Target, a cysteine hydrolase from unclassified Candidatus Margulisiibacteriota: MDLKKKNTALLIIDVQIGLFRKKTPIYSELELLKNITTLITRSRTANIPIIFVQHSNKSRLIEDSDDWQIHPQLACQSSDVFIRKQHGSAFEETSLQNELDQKQISTLVITGIVTHGCVRATCYDAIKLGYEVVLAQDAHSGFNQDDGVYIEEWNAKFAAENIVLMPTESIYNLL

Starting design, a 76-residue minibinder: MTLEEFIAKIKSSDVYERDDFLTEGDDVDSVRSVVEAMTLSELLAAFPGDESKQHSVRVFAEALAKENPEYAKKLR

Predicted structure:
């Protein structure tokens, strides 16, 4: 896949302060944040739109609360696109598809948390809606402390669903 | 808590990891008792077609099995 020849957007799912404050830490959270930040920085120099998705619920992620805010390390800018959601998929009952269509985006680079939840639901909806999906295989995670078995198993499942898996370094070189 | 209340809790909540089932303010023993009364097949069948919820409840059941040998026998 040649991302330079595609209308691409970077999608960052639910990287919000409250999920980093849970009793169980996010698996490899420092590496996760480093990889996401690497893709953000590269996207800015390549003029690739960056879309931050913020999940809300009635528990830890109350809309506009401190926990709901995007992790500060991501250094978001007011010119970035911000999507608020209350369901697993970033497409469900949101303006995401309209934002992508207005920019003529055909390819999504997806990152975020958690792998089997919102990342999964968003990847599957993106495929169903006709987008090309590149999942950064080392820029999504969850709470399973199992030496990465959870992530490896889900990456294998995603690959079977026409989702392109790439390490962050490969995506960086292709943007 | 009843099975129906447990199912409703899981369906309406963002349950990503085992501690989401055992939050402060919940009756921890009641939640544990509901899950431990079920086979894995029954637990997964309570969330038909929901791969994400099925994954979450499996991880929780396996975590409980590490803490309870009688339950671990039931999962085998």
């Amino acid at each position: 896949m040649d991302l330079k020849k595609k209308n691409t957007a970077l999608l960052i799912i639910d990287v919000q302060i409250g999920l980093f404050r849970k009793k169980t830490p996010i698996y490899s959270e420092l590496e996760l944040l480093k990889n996401i930040t690497t893709l953000i920085t590269r996207s800015r120099t390549a003029n690739i739109p960056i879309i931050f998705v913020q999940h809300s619920n009635k528990s830890r992620l109350i809309e506009d609360s401190d926990d709901w805010q995007i992790h500060p390390q991501l250094a978001c800018q007011s010119s970035d696109v911000f999507i608020r959601k209350q369901h697993g998929s970033a497409f469900e009952e949101t303006s995401l598809q309209n934002e992508l269509d207005q920019k003529q985006i055909s390819t999504l680079v997806i990152t975020g948390i958690v792998t089997h939840g919102c990342v999964r639901a968003t990847c599957y909806d993106a495929i169903k809606l006709g987008y090309e999906v590149v999942l950064a295989q080392d820029a999504h995670s969850g709470f399973n402390q199992d030496d990465g078995v959870y992530i490896e198993e889900w990456n294998a499942k995603f690959a079977a669903e026409n989702i392109v898996l790439m390490p962050t370094e490969s995506i960086y070189n292709l943007l | 808590m009843t099975l129906e209340e447990f199912i409703a809790k899981i369906k309406s909540s963002d349950v990503y990891e085992r501690d989401d089932f055992l939050t402060e303010g919940d009756d921890v023993d009641s939640v544990r008792s509901v899950v431990e009364a079920m086979t894995l097949s029954e637990l997964l069948a309570a969330f038909p077609g929901d791969e994400s919820k099925q994954h979450s409840v499996r991880v929780f059941a396996e975590a409980l099995a590490k803490e309870n040998p009688e339950y671990a026998k039931k999962l085998r």

The site on the target consisted mostly of loops, with several helical residues. It offered positive charges (Lys22, Lys23, Arg60, Arg120), negative charges (Asp14, Asp146, Glu153), polar side chains (His55, Asn57, His116) and aromatic rings (Phe143, Tyr150, Trp154). All structures and binding outcomes here were computed, not measured. The starting design, which served as the first working design, could not be placed reliably on the target.

Round 1 tried S52Y, replacing a small serine in the binder's helix 5 with an aromatic ring. The predicted consequence was weakened binding. Neither version had a dependable pose, so contacts could not explain the result, and Ser52 stayed.

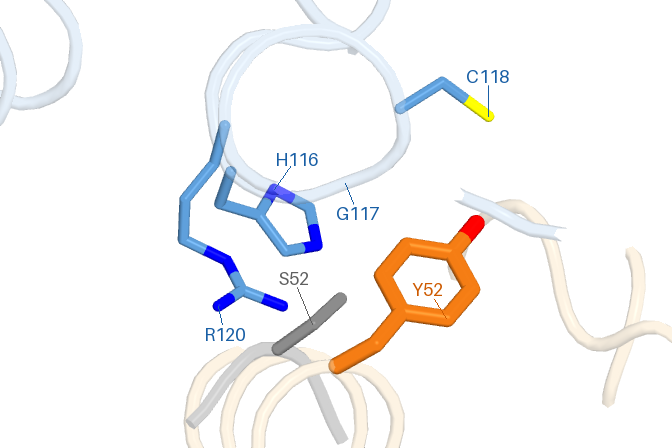
S52Y, with the old side chain in gray, the new one in orange, and target His116, Gly117, Cys118 and Arg120 in blue. In every panel, a dashed line is a polar contact in that particular model; the text follows the consensus of the predictions, so the two can differ.

Round 2 checked D14N/E17G/E51A in silico, and it looked like a downgrade. The substitutions removed negative charges from a binder loop, helix 2 and helix 5, respectively. Placement remained uncertain, and the set was dropped with no way to assign blame.

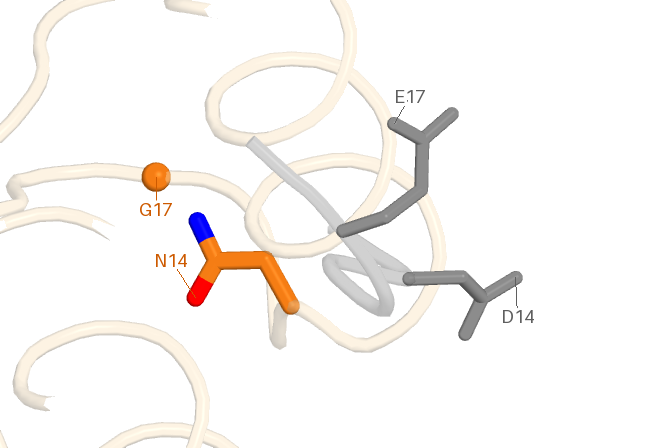
E17G and D14N, with the old binder laid onto the new pose and no target residue close enough to draw.

In round 3, E17I left the binder's modelled hold on the target looser than the working design's. A branched hydrophobic side chain in place of the helix 2 glutamate produced no settled interface to interpret, and it was discarded.

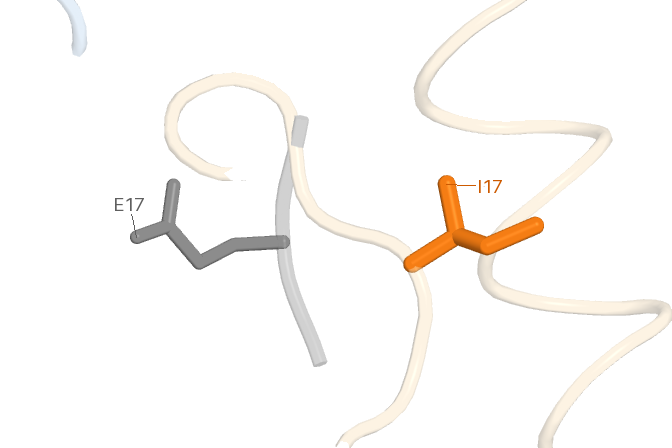
E17I, with the old binder superimposed on the new pose and no target residue within drawing range.

What D14M did to predicted binding in round 4 was reduce it. The binder's loop aspartate became a longer, nonpolar methionine, but with both poses unreliable the reason was unclear. The aspartate was retained.

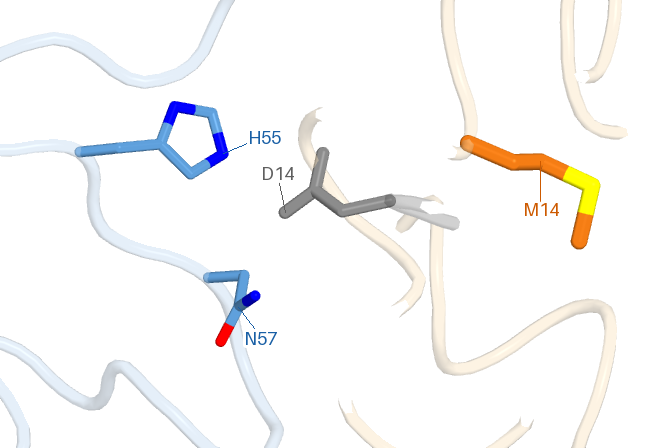
D14M beside target His55 and Asn57.

Once S52V was introduced in round 5, the design became a weaker binder in the prediction. Valine, like tyrosine before it, gave no trustworthy placement, so neither a compact branched side chain nor a large ring had improved on Ser52.

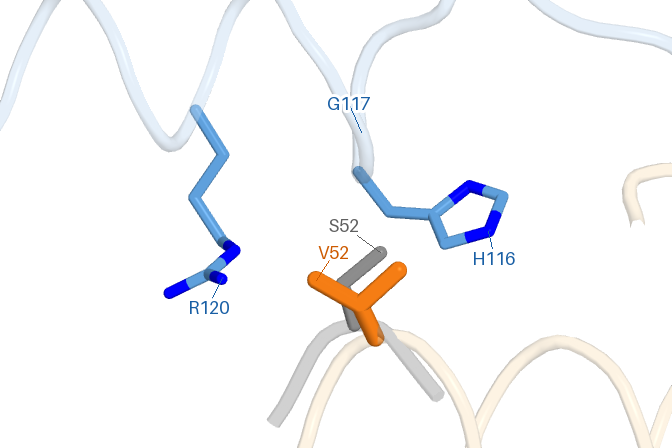
S52V with target His116, Gly117 and Arg120.

Round 6 combined E17Q/H55F/A63L, and the computed consequence was weakened binding. The set neutralized Glu17 in the binder's helix 2 and made helix 5 more hydrophobic. No clear binding mode emerged to explain the decline, and the starting sequence remained the working design.

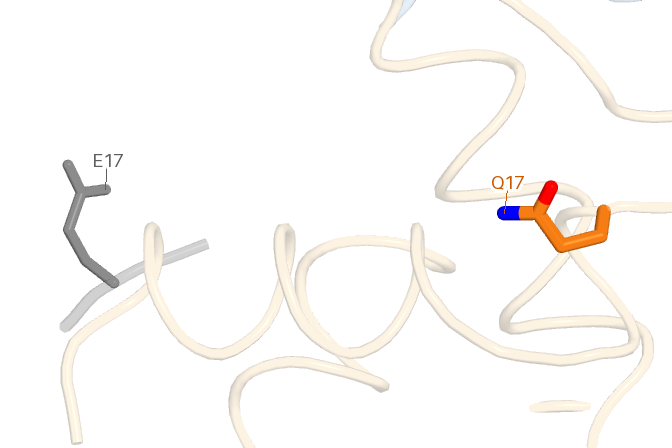
E17Q, with the old binder overlaid on the new pose and no target residue near enough to show.

Round 7 checked E62V in silico, and it looked like a large upgrade. The binder now took a well-defined pose, although Val62 in helix 5 only grazed target Asp146 and Tyr150. So little contact suggested that the benefit lay in removing the glutamate, whose negative charge may have been repelled by Asp146. This variant became the working design.

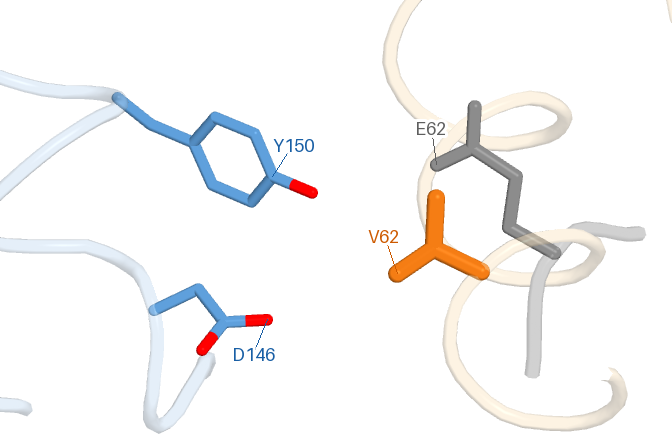
E62V near target Asp146 and Tyr150.

In round 8, V59A left the predicted hold far looser. Val59, in the binder's helix 5, had rested against target Tyr150, whereas the shorter alanine kept no consistent contact. The pose shifted, and binder Val15 lost its packing against target Val114, His116 and Gly117. Binder Glu17 gained packing and a salt bridge with target Lys22 and a hydrogen bond to Thr24, which evidently did not compensate. The valine's fit against the ring probably helped position the whole binder, and Val59 was kept.

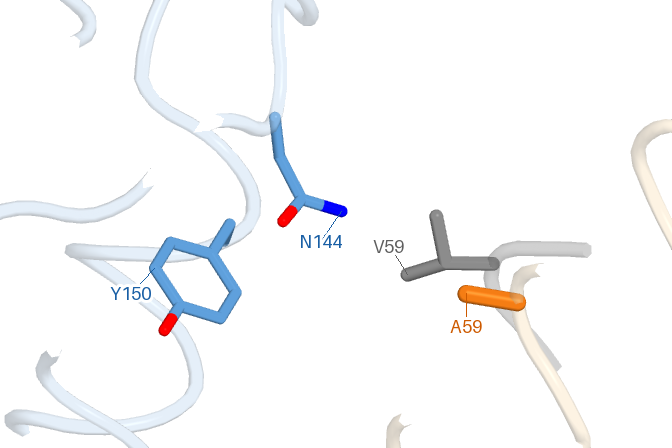
V59A with target Asn144 and Tyr150.

What K66E did to modelled binding in round 9 was reduce it sharply. Lys66 in the binder's helix 5 had formed a salt bridge with target Asp146, and with the charge reversed the binder no longer settled into a reliable pose. As at position 62, an acid near Asp146 appeared unwelcome. Lys66 stayed.

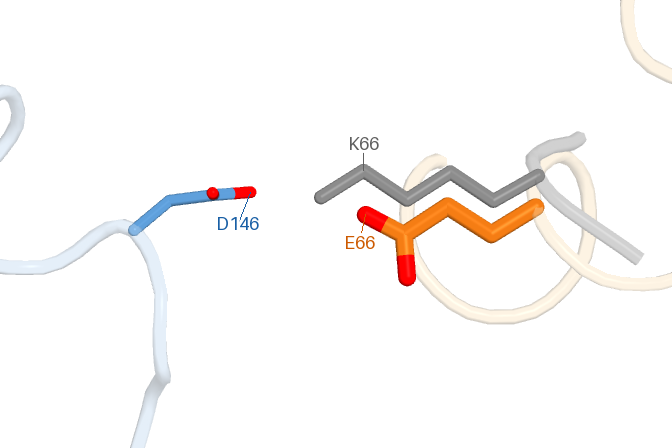
K66E and target Asp146, with the variant laid onto the earlier design's pose.

Once E17Q/E24W/S52L was introduced in round 10, the design was predicted to be a far weaker binder. In the binder's helix 2, Glu17 had touched and hydrogen-bonded to target Ser59, while Glu24 had paired with target Arg60 and lain against Lys23, hydrogen-bonding to its backbone. Binder Ser52 had hydrogen-bonded to the backbone of target His116. The variant lost its defined pose and was dropped. Tryptophan could not supply the salt bridge, nor leucine the serine's hydroxyl, but the separate costs were unknown.

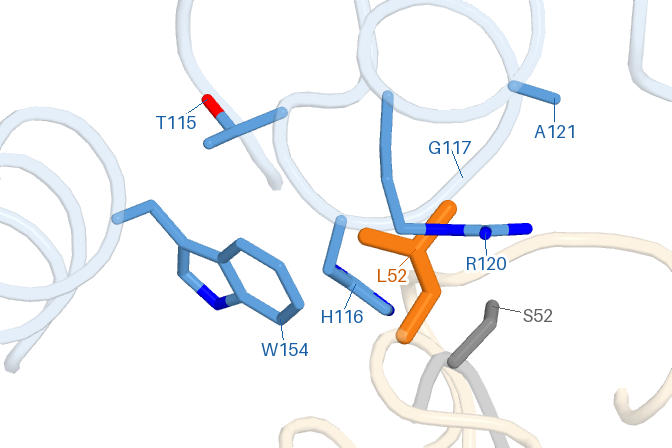
S52L laid onto the earlier design's pose, among target residues including His116, Gly117, Arg120 and Trp154.

Round 11 tried E17Q/A72R/K74L, with greatly weakened binding as the predicted consequence. Ala72 and Lys74 in the binder's helix 6 had made no lasting target contact, whereas Glu17 had engaged target Ser59. The variant could not be placed with confidence and was set aside. E17Q was a plausible cause, but an indirect effect through helix 6 could not be excluded.

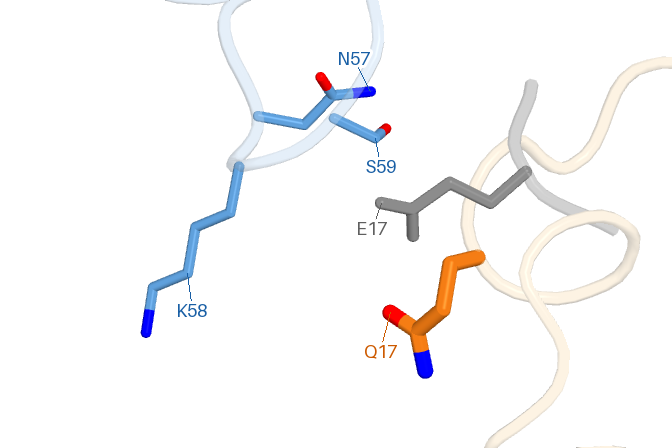
E17Q overlaid on the earlier design's pose, near target Asn57, Lys58 and Ser59.

Round 12 checked D14L in silico, and it looked like a severe downgrade. The binder's loop Asp14 had nestled against target His55 and Asn57, hydrogen-bonding to both, and with leucine no dependable pose remained. A nonpolar side chain presumably left those polar partners unsatisfied, a reading that also fitted D14M. Leucine was not adopted.

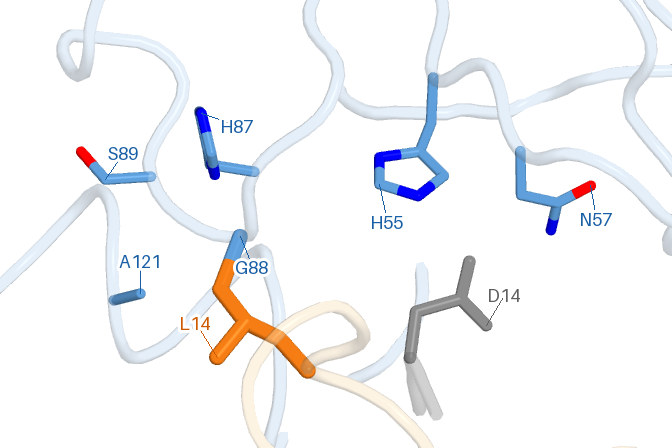
D14L surrounded by target residues including His55, Asn57 and His87.

In round 13, D14N left the computed hold tighter than the working design's. Binder Asn14 kept the hydrogen bond to target His55 but lost the one to Asn57, along with the packing against both. Elsewhere, binder Glu51 gained a salt bridge with target Arg120. Asparagine, polar and close to aspartate in size, probably preserved enough of the loop contact, and the new salt bridge may have supplied the gain. D14N joined E62V in the working design.

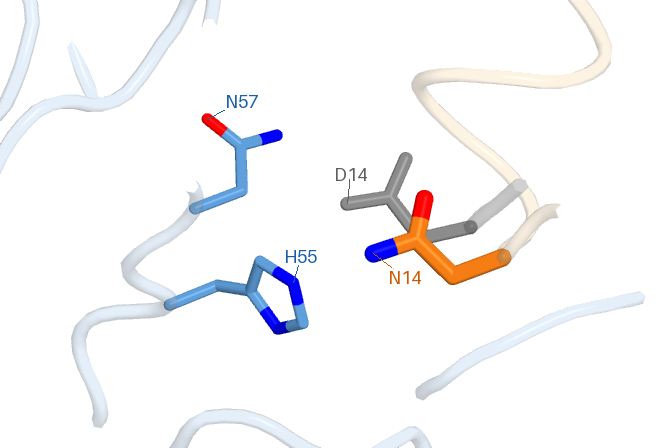
D14N next to target His55 and Asn57.

What A63S did to predicted binding in round 14 was reduce it greatly. Neither alanine nor serine at this helix 5 position held a steady contact with the target. Nevertheless, binder Glu51 lost its salt bridge with target Arg120, and binder Arg58 lost both its packing against target Tyr150 and its salt bridge with Glu153. Serine, which favors helices less than alanine does, may have disturbed helix 5 in this particular sequence. The working design was unchanged.

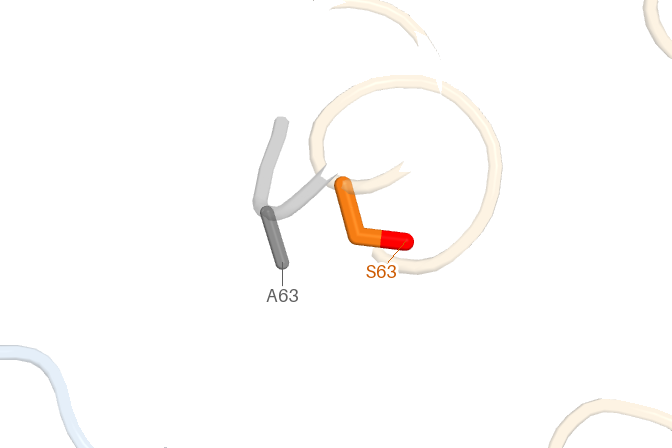
A63S, with no target residue close enough to draw.

Once N14D/A63S/E67K was introduced in round 15, the design became a tighter binder in the prediction, and the set was carried forward. The restored binder Asp14 again packed against and hydrogen-bonded to target His55 and Asn57. Binder Glu17 gained packing against that same Asn57, while binder Tyr16 lost its contact with target Val114. Positions 63 and 67 in helix 5 had no persistent target contact before or after. The contacts did not fully explain the gain, since the set reversed one helpful substitution and included another that had been harmful alone. Lys67 may have helped through overall charge, but it was never tested separately.

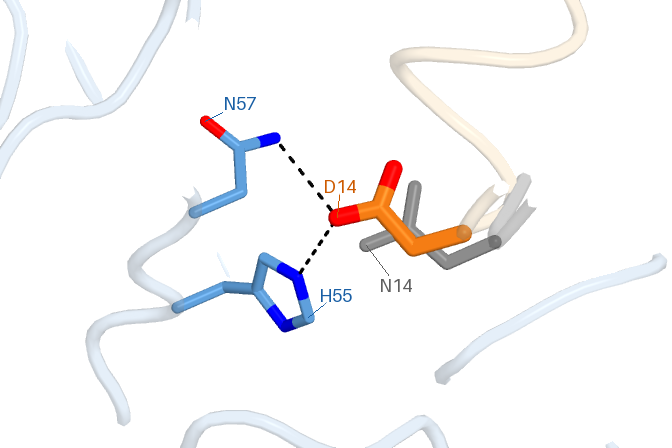
N14D with target His55 and Asn57.

The best design overall came from round 15. It differed from the start by E62V/A63S/E67K, had a confidently modelled interface, and was predicted to bind far better.

Its sequence: MTLEEFIAKIKSSDVYERDDFLTEGDDVDSVRSVVEAMTLSELLAAFPGDESKQHSVRVFAVSLAKKNPEYAKKLR

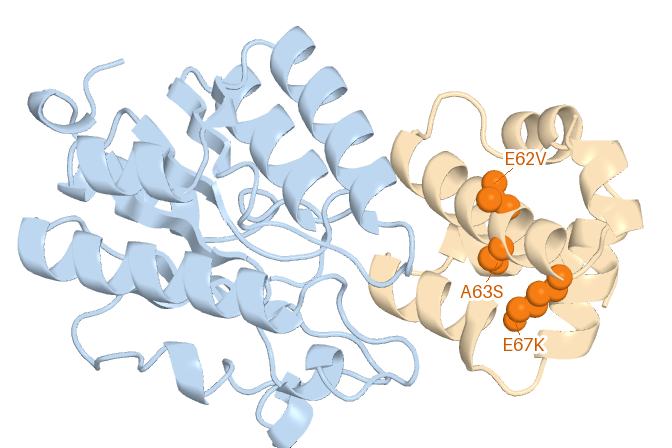
The whole final complex, with the target in pale blue, the binder in pale orange and the side chains changed by E62V/A63S/E67K as orange spheres.

The predictions most clearly favored three features of the binder's helix 5: an uncharged valine in place of glutamate at 62, a valine at 59 to reach target Tyr150, and a positive lysine at 66 to pair with target Asp146. In the final model, that helix also paired Glu51 with target Arg120 and Arg58 with target Glu153. Its small polar Ser52 and Ser56 hydrogen-bonded to target His116, and its His55 lay against target His116, Tyr150 and Trp154.

At binder position 14, the predictions favored a short polar residue, aspartate or asparagine, facing target His55. In helix 2, Val15 covered target Val114, His116 and Gly117, and Tyr16 sat among target residues including Leu19, Leu61, Cys118 and Phe143 while hydrogen-bonding to the target's Asp14. The binder's acidic Asp19, Asp20 and Glu24 met the target's basic patch at Lys22 and Arg60. None of those five helix 2 residues was varied alone, so their roles rested mainly on the modelled contacts.

The predictions disfavored acids near target Asp146, nonpolar side chains at binder position 14, and shortening Val59. Every variant that replaced binder Glu17 or Ser52 also fared worse, while Ser63 was tolerated only alongside other substitutions.